Student: A tryptophan, with its broad aromatic ring, sits on a strand of the Rieske 2Fe-2S domain-containing protein from Thiospirillum jenense, just where a minibinder is modelled to dock.

The target sequence is MVAVAWVNELAEGQFKQVEVNGQAFIIAEAHGLIYALADQCGHEDYPLSYGCIHGDTIKCSLHGSRFDLLTGFPLDEPAELPVPVYRVVVGFDRVWIDPREPVDPEEYYHEVKGY

The starting binder is RTKRTLFVFNKAKEREKIMELAKGLEPSKPLTEEDLEKIRDILRVIFGEDNEDIVDESMAEIEKDIDDGNTVSAYIEYDEEKNLLTLIIDVEEN

The two are predicted to dock like this:
């Protein structure tokens, strides 16, 4: 686990791009919870950080597709593949992620959505 | 005055293990040495392998609050809608 942000650097409905060993991530706050996603939009190596947060989603500025912040799962066409998400631990005023261990989006989706 | 430290995590597959480890942890119940070992084991599950440094640092902060004469308690909350767990550490400063 690596500390990537201080909690006070975040605010509701906002996100920050962070780098760990040259790899970019989005750290987002929505509805009092903190999320971590890879900074990429689907098939193309386009930064998702150029988009915007809307509710529990982040919208890619390139395609307009929305992704669920919790699971990375695409909600709109044209996106068909989930964005990699990372388990977040918030402790001692810091946000921690493991950049080596993205969750399996399909398995994680069923795990958190209760299908 | 109360200070809260929150460990918010999604370990849904580990939920039963974490809840079993957390038996005996209750709000406003001062931590015992057995409870500290439970919290250490929970933090190992939360942070995963190869993170003993972080676990040790986390436990040292808790133990320091106790050594300072504060009342420290801990418990687990489960958010059913988001399927998320939170380990809460409450420090009551007197």
């Amino acid at each position: 686990m690596v500390a990537v942000a201080w909690v006070n650097e975040l605010a509701e409905g906002q996100f920050k791009q962070v780098e760990v060993n040259g790899q970019a991530f989005i750290i987002a706050e929505a509805h009092g919870l903190i999320y971590a996603l890879a900074d990429q939009c689907g098939h193309e190596d386009y930064p998702l950080s150029y988009g915007c947060i809307h509710g529990d989603t982040i919208k890619c500025s390139l395609h307009g597709s929305r992704f669920d912040l919790l699971t990375g799962f695409p909600l709109d066409e044209p996106a068909e593949l989930p964005v990699p998400v990372y388990r977040v631990v918030v402790g001692f005023d810091r946000v921690w992620i493991d950049p080596r261990e993205p969750v399996d989006p399909e398995e994680y989706y069923h795990e958190v959505k209760g299908y | 005055r109360t200070k809260r430290t929150l460990f918010v995590f999604n370990k849904a597959k580990e939920r039963e293990k974490i809840m079993e480890l957390a038996k005996g942890l209750e709000p406003s119940k001062p931590l015992t040495e057995e409870d500290l070992e439970k919290i250490r084991d929970i933090l190992r599950v939360i942070f995963g392998e190869d993170n003993e440094d972080i676990v040790d640092e986390s436990m040292a902060e808790i133990e320091k609050d106790i050594d300072d004469g504060n009342t420290v308690s801990a418990y687990i909350e489960y958010d059913e809608e988001k399927n998320l767990l939170t380990l809460i550490i409450d420090v009551e400063e007197n």

How does the binder meet that tryptophan, W96?

Tutor: Its F47 and I54 lie against the ring, while its first strand and the following loop reach target F92, R87 and Y108. The structures and binding effects here may be plausible, but all are computed and none measured.

Student: What does mutating the binder from S to M at position 58 do?

Tutor: It gives a predicted gain and becomes the running best. On the third helix, serine reaches target F92, while methionine also reaches W96. A longer, greasy side chain probably suits these rings, though the whole pose shifts too.

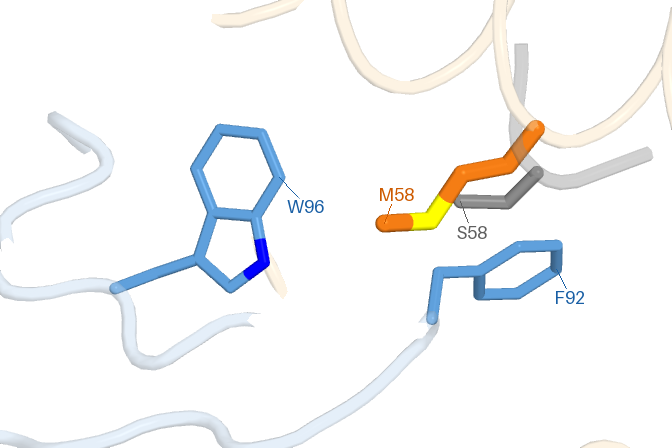
S to M at position 58 beside F92 and W96, with the old side chain gray, the new one orange and target residues blue. Dashes in these pictures mark polar contacts in a single prediction; only those that persist from model to model count as bonds in the text.

Student: And F to I at position 47, on the second helix?

Tutor: Predicted affinity holds level, so the running best stays. Phenylalanine covers target M1, V89 and W96, whereas isoleucine only grazes M1. The contacts don't explain why that costs so little.

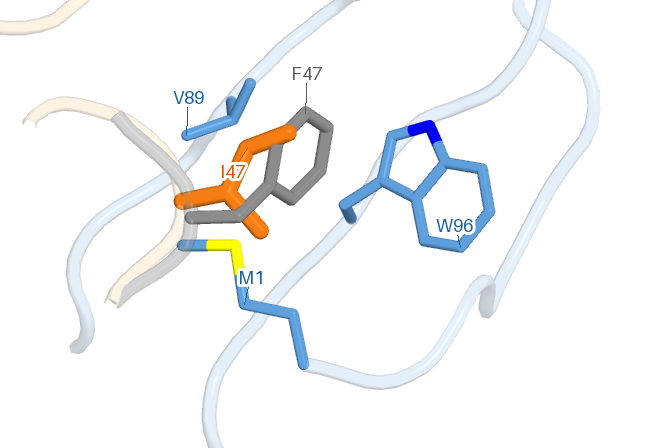
F to I at position 47, with target M1, V89 and W96.

Student: What about L to Y at position 6, on the first strand?

Tutor: The calculation is indifferent, and leucine stays. Tyrosine trades contact with target G91 for V90, apparently an even exchange.

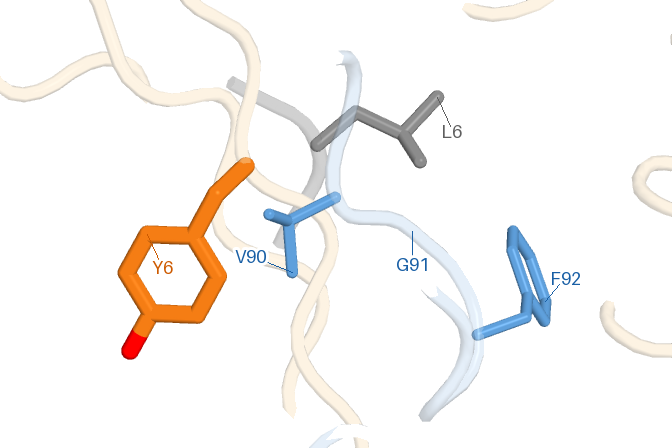
L to Y at position 6, with target V90, G91 and F92.

Student: How does E to Q at position 14 fare?

Tutor: There is no predicted change, and it is not kept. This loop glutamate forms a salt bridge with target R87, while neutral glutamine finds no steady partner. The bridge seems dispensable.

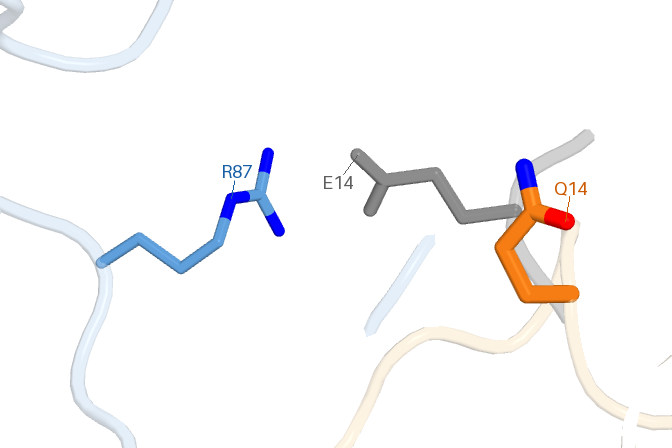
E to Q at position 14, with target R87.

Student: Suppose we combine K to P at position 11 with M to S at position 58?

Tutor: The pair is predicted to weaken binding and is dropped. Proline gives up the loop lysine's salt bridge to target E107 and its backbone hydrogen bond to E111. Serine loses target W96, and the pose shifts. Either mutation could be responsible.

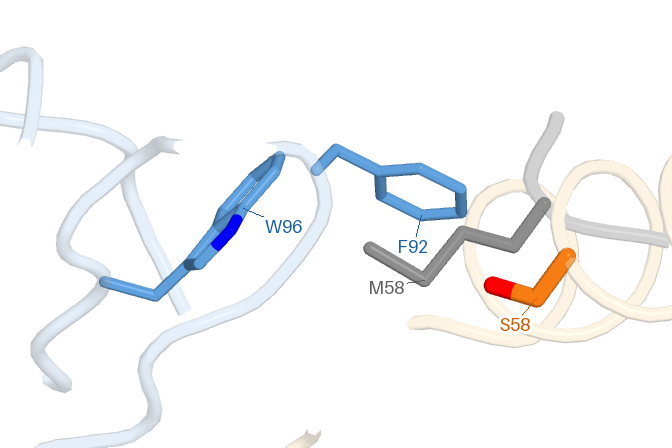
M to S at position 58, with target F92 and W96.

Student: What happens with F to W at position 7?

Tutor: Predicted affinity is about the same, so phenylalanine stays. It lies against target V90 and hydrogen-bonds to it backbone to backbone. Tryptophan rests on target R87 instead, with no apparent advantage from the larger ring.

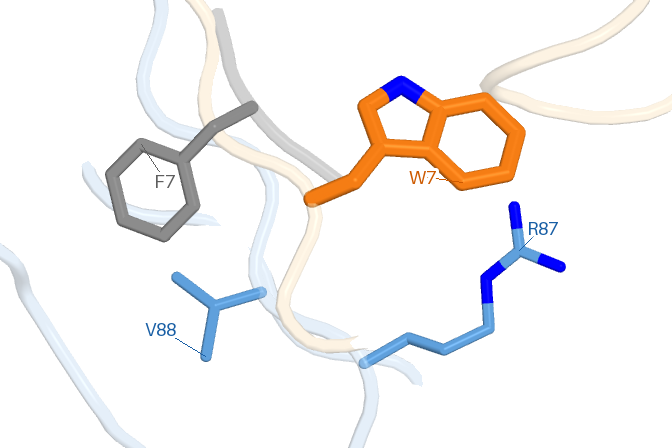
F to W at position 7, with target R87 and V88 and the old binder laid onto the new pose.

Student: And R to W at position 4, on the same strand?

Tutor: The calculation has no preference, and arginine remains. It rests against target F92, which tryptophan only brushes, so that contact appears to matter little.

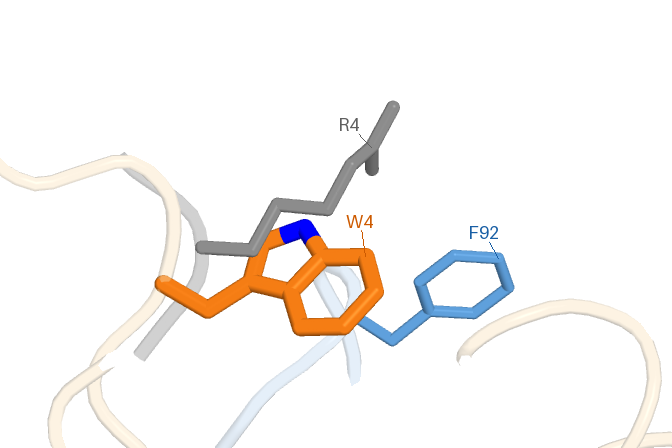
R to W at position 4, with target F92.

Student: What of F to E at position 9 with E to Q at position 14?

Tutor: This variant is predicted to be neutral and is set aside. Position 9, on the first strand, loses its packing against target L70, Y108 and V112 but gains a backbone hydrogen bond with V88, which may compensate. Glutamine again gives up the salt bridge to target R87.

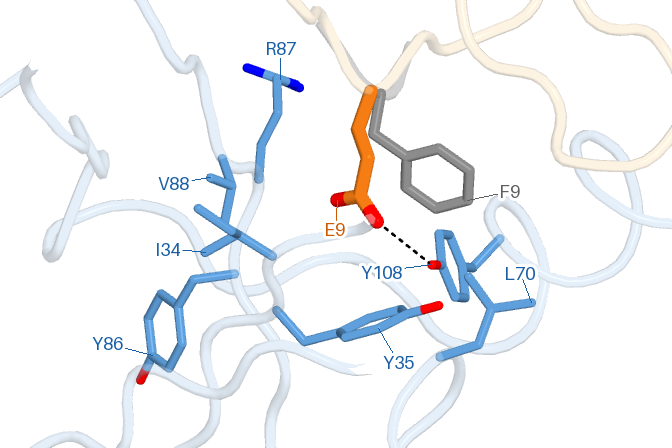
F to E at position 9, with target residues including L70, V88 and Y108.

Student: How about E to A at position 14, I to L at position 46 and N to L at position 51?

Tutor: Together they are disfavored by the calculation and not kept. The original residues form a salt bridge to target R87, pack against V89 and hydrogen-bond to the M1 backbone, respectively. The variant cannot be placed reliably, so its contacts and the cause are uncertain.

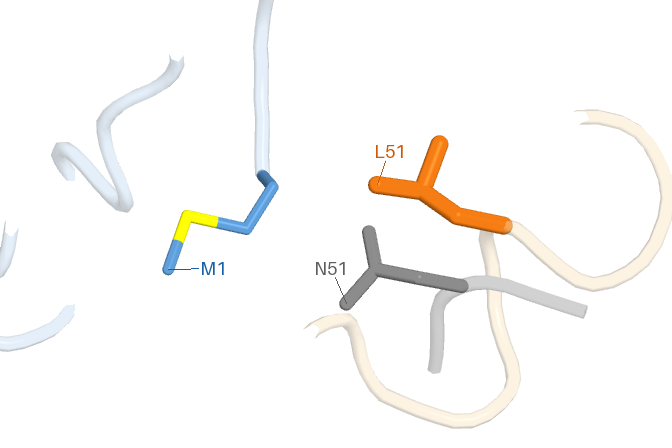
N to L at position 51, with target M1.

Student: And F to R at position 9 with F to H at position 47?

Tutor: That is a predicted loss, leaving the running best unchanged. Both phenylalanines cover largely nonpolar target surface, around Y108 and W96 respectively. Polar replacements may suit it poorly, but the modelled pose is too doubtful to say.

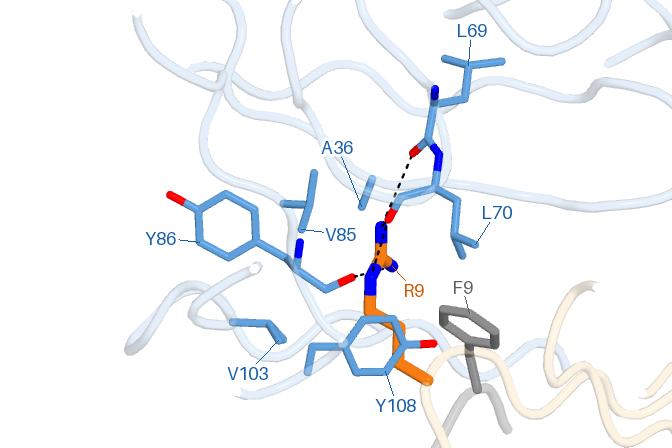
F to R at position 9, with target residues including L70, V103 and Y108.

Student: What does K to H at position 11 do?

Tutor: Predicted affinity rises, making this the running best. Lysine engages target E107 and E111. Histidine instead nestles among target L70, V103 and Y108, with hydrogen bonds to Y108, R87 and the L70 backbone. A compact ring that both packs and hydrogen-bonds seems to suit this spot. The pose also shifts, and binder V8 replaces F7 in backbone pairing with target V90.

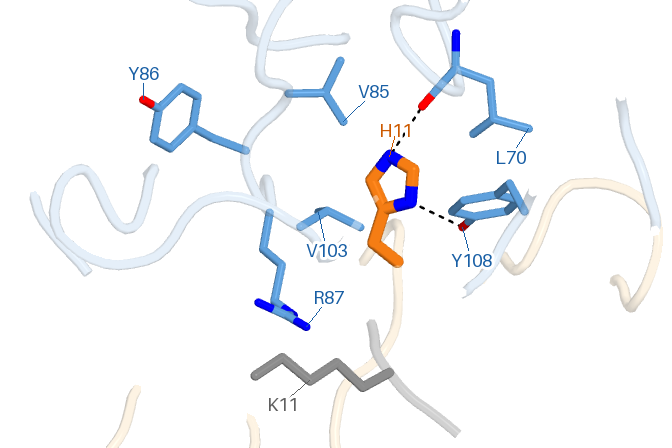
K to H at position 11, with target L70, R87, V103 and Y108 and the old binder laid onto the new pose.

Student: What about L to M at position 6, D to E at position 50 and I to Y at position 54?

Tutor: They are predicted to strengthen binding, and all carry forward. Position 6 still only skims the target. In the loop at 50, aspartate has no steady partner, but the longer glutamate hydrogen-bonds to the backbone of target M1. On the third helix, tyrosine packs against target W96, which isoleucine only grazes. This variant cannot apportion the credit.

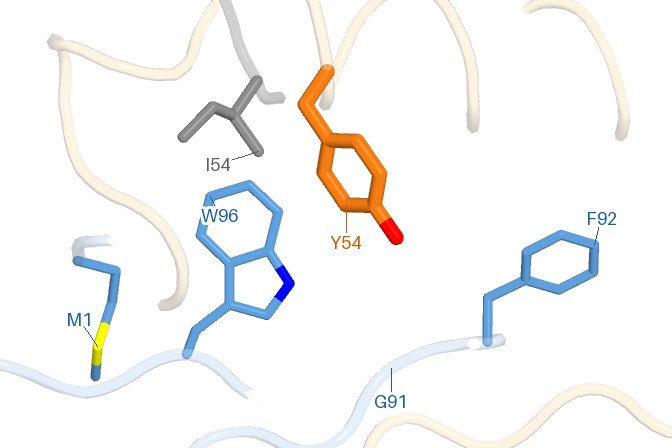
I to Y at position 54, with target M1, G91, F92 and W96.

Student: And H to S at position 11 with Y to V at position 54?

Tutor: Predicted affinity falls sharply, and both are discarded. Serine loses histidine's hold on target L70, V103 and Y108 and hardly reaches R87, while valine still meets W96. That points toward position 11, without isolating it.

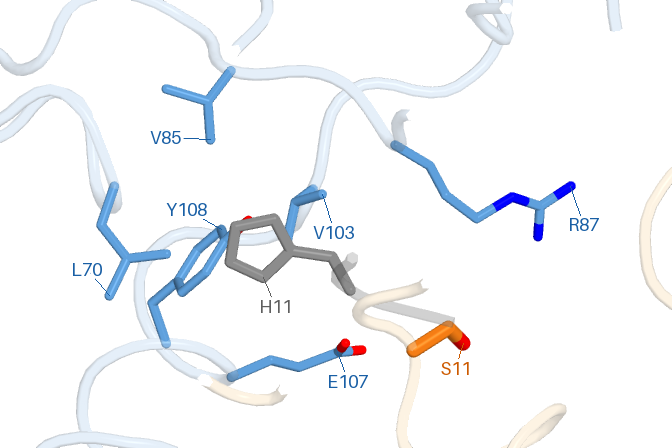
H to S at position 11, with target residues including L70, R87, V103 and Y108.

Student: What of H to M at position 11 with K to Q at position 13?

Tutor: The result is a large predicted loss, so the running best stands. Of histidine's target partners, methionine keeps only R87. Nearby in the loop, glutamine exchanges lysine's salt bridge with target E101 for a hydrogen bond to E107. Greasy bulk may be no substitute for histidine, though both mutations could contribute.

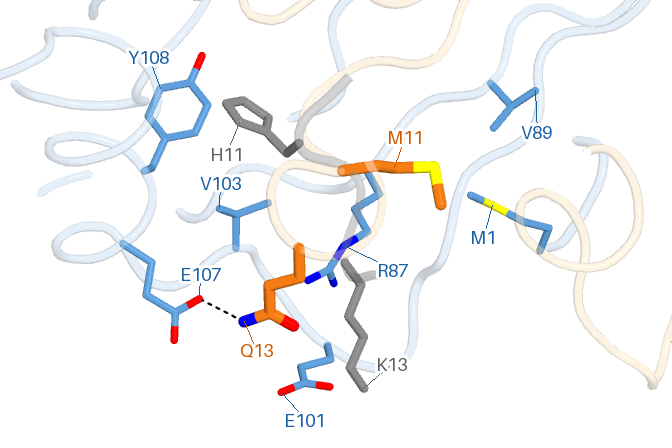
H to M at position 11 and K to Q at position 13, with target residues including R87, E101, E107 and Y108.

Student: How does F to R at position 9 fare alone?

Tutor: It is disfavored by the calculation and dropped. Phenylalanine now lies against target M1, R87 and V89. Arginine moves to target Y35 and L70, the pose shifts, and binder V8 and N10 lose their backbone pairing with the target. Its positive charge may sit badly near target R87.

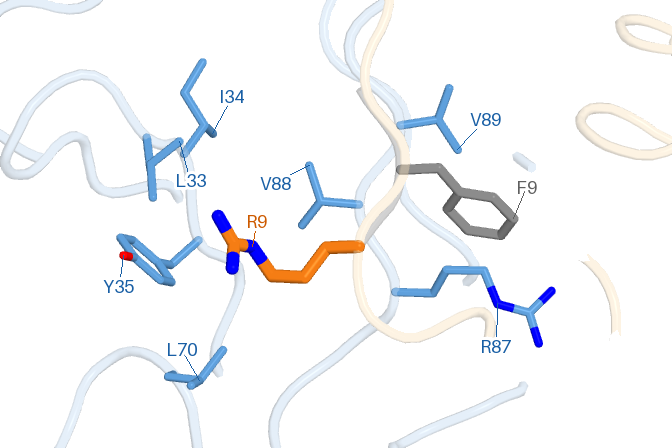
F to R at position 9, with target residues including Y35, L70, R87 and V89.

Student: And F to M at position 47 with K to D at position 82?

Tutor: The calculation favors this pair, which becomes the running best. Methionine keeps target W96 and picks up F92, giving up V89 and a backbone hydrogen bond with M1. Its flexibility may help it fit against both rings. In its loop, position 82 touches target L33 either way.

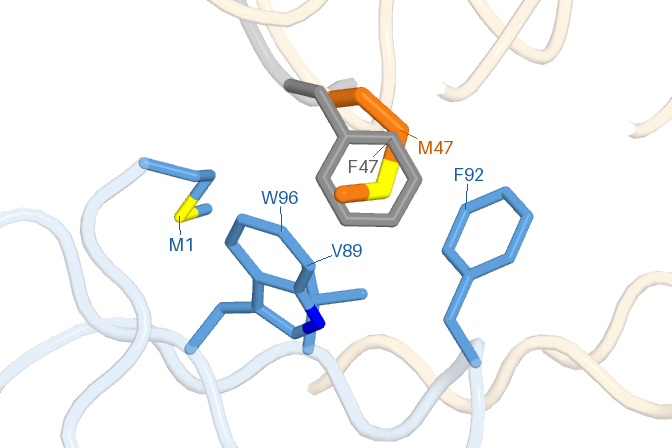
F to M at position 47, with target M1, V89, F92 and W96.

Student: What does E to V at position 50 do?

Tutor: It is predicted to weaken binding, so glutamate stays. Valine's side chain cannot hydrogen-bond to the backbone of target M1 and scarcely touches that residue, which probably explains the loss.

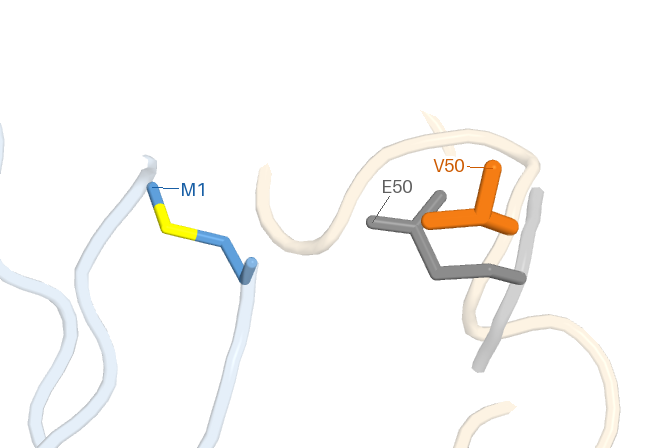
E to V at position 50, with target M1.

Student: And D to K at position 82?

Tutor: Predicted affinity is essentially unchanged, and aspartate is retained. Lysine keeps target L33 and adds a salt bridge to D56 without evident benefit. This suggests that methionine at 47 supplies the earlier pair's predicted gain.

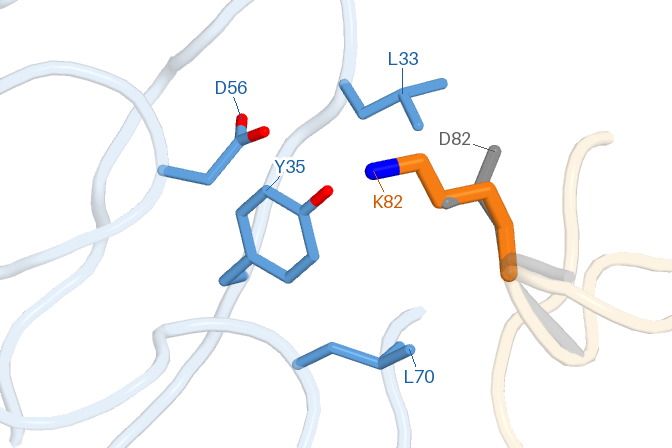
D to K at position 82, with target L33, Y35, D56 and L70.

Student: What about F to M at position 9 with M to I at position 47?

Tutor: The calculation sees little difference, and neither is adopted. Methionine at 9 keeps target V89 but loses M1 and R87. Isoleucine at 47 preserves contact with target F92 and W96, so these nonpolar swaps seem tolerated together.

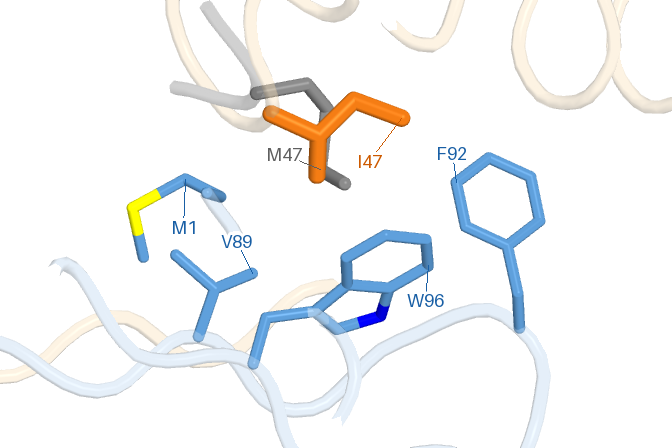
M to I at position 47, with target M1, V89, F92 and W96.

Student: Which design is best overall?

Tutor: The one carrying M6, H11, M47, E50, Y54, M58 and D82. It shows a large predicted gain over the start, with a confidently modelled interface.

Its sequence is RTKRTMFVFNHAKEREKIMELAKGLEPSKPLTEEDLEKIRDILRVIMGEENEDYVDEMMAEIEKDIDDGNTVSAYIEYDEEDNLLTLIIDVEEN

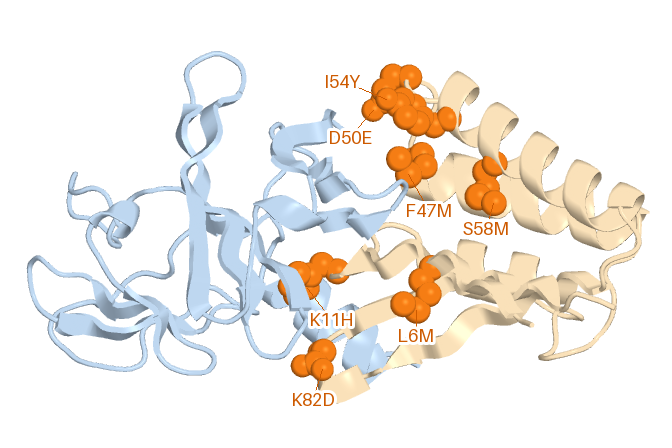
The final complex, with the target pale blue, the binder pale orange and side chains that differ from the start as orange spheres.

Student: So what does this target want from a binder?

Tutor: The predictions favor histidine at binder position 11, packed among target L70, V103 and Y108 and hydrogen-bonded to the L70 backbone. They favor nonpolar cover for target F92 and W96: methionine at 47 and 58, alongside tyrosine at 54, whose own share is not isolated. They also favor glutamate at 50, reaching the backbone of target M1. In the favored pose, binder V8 and N10 pair with the backbone of target V90 and V88.

The predictions disfavor arginine at 9, valine at 50, and the combinations that remove histidine from 11. Extra aromatic bulk at 4, 6 or 7 brings no predicted gain, and salt bridges from 14 or 82 appear optional.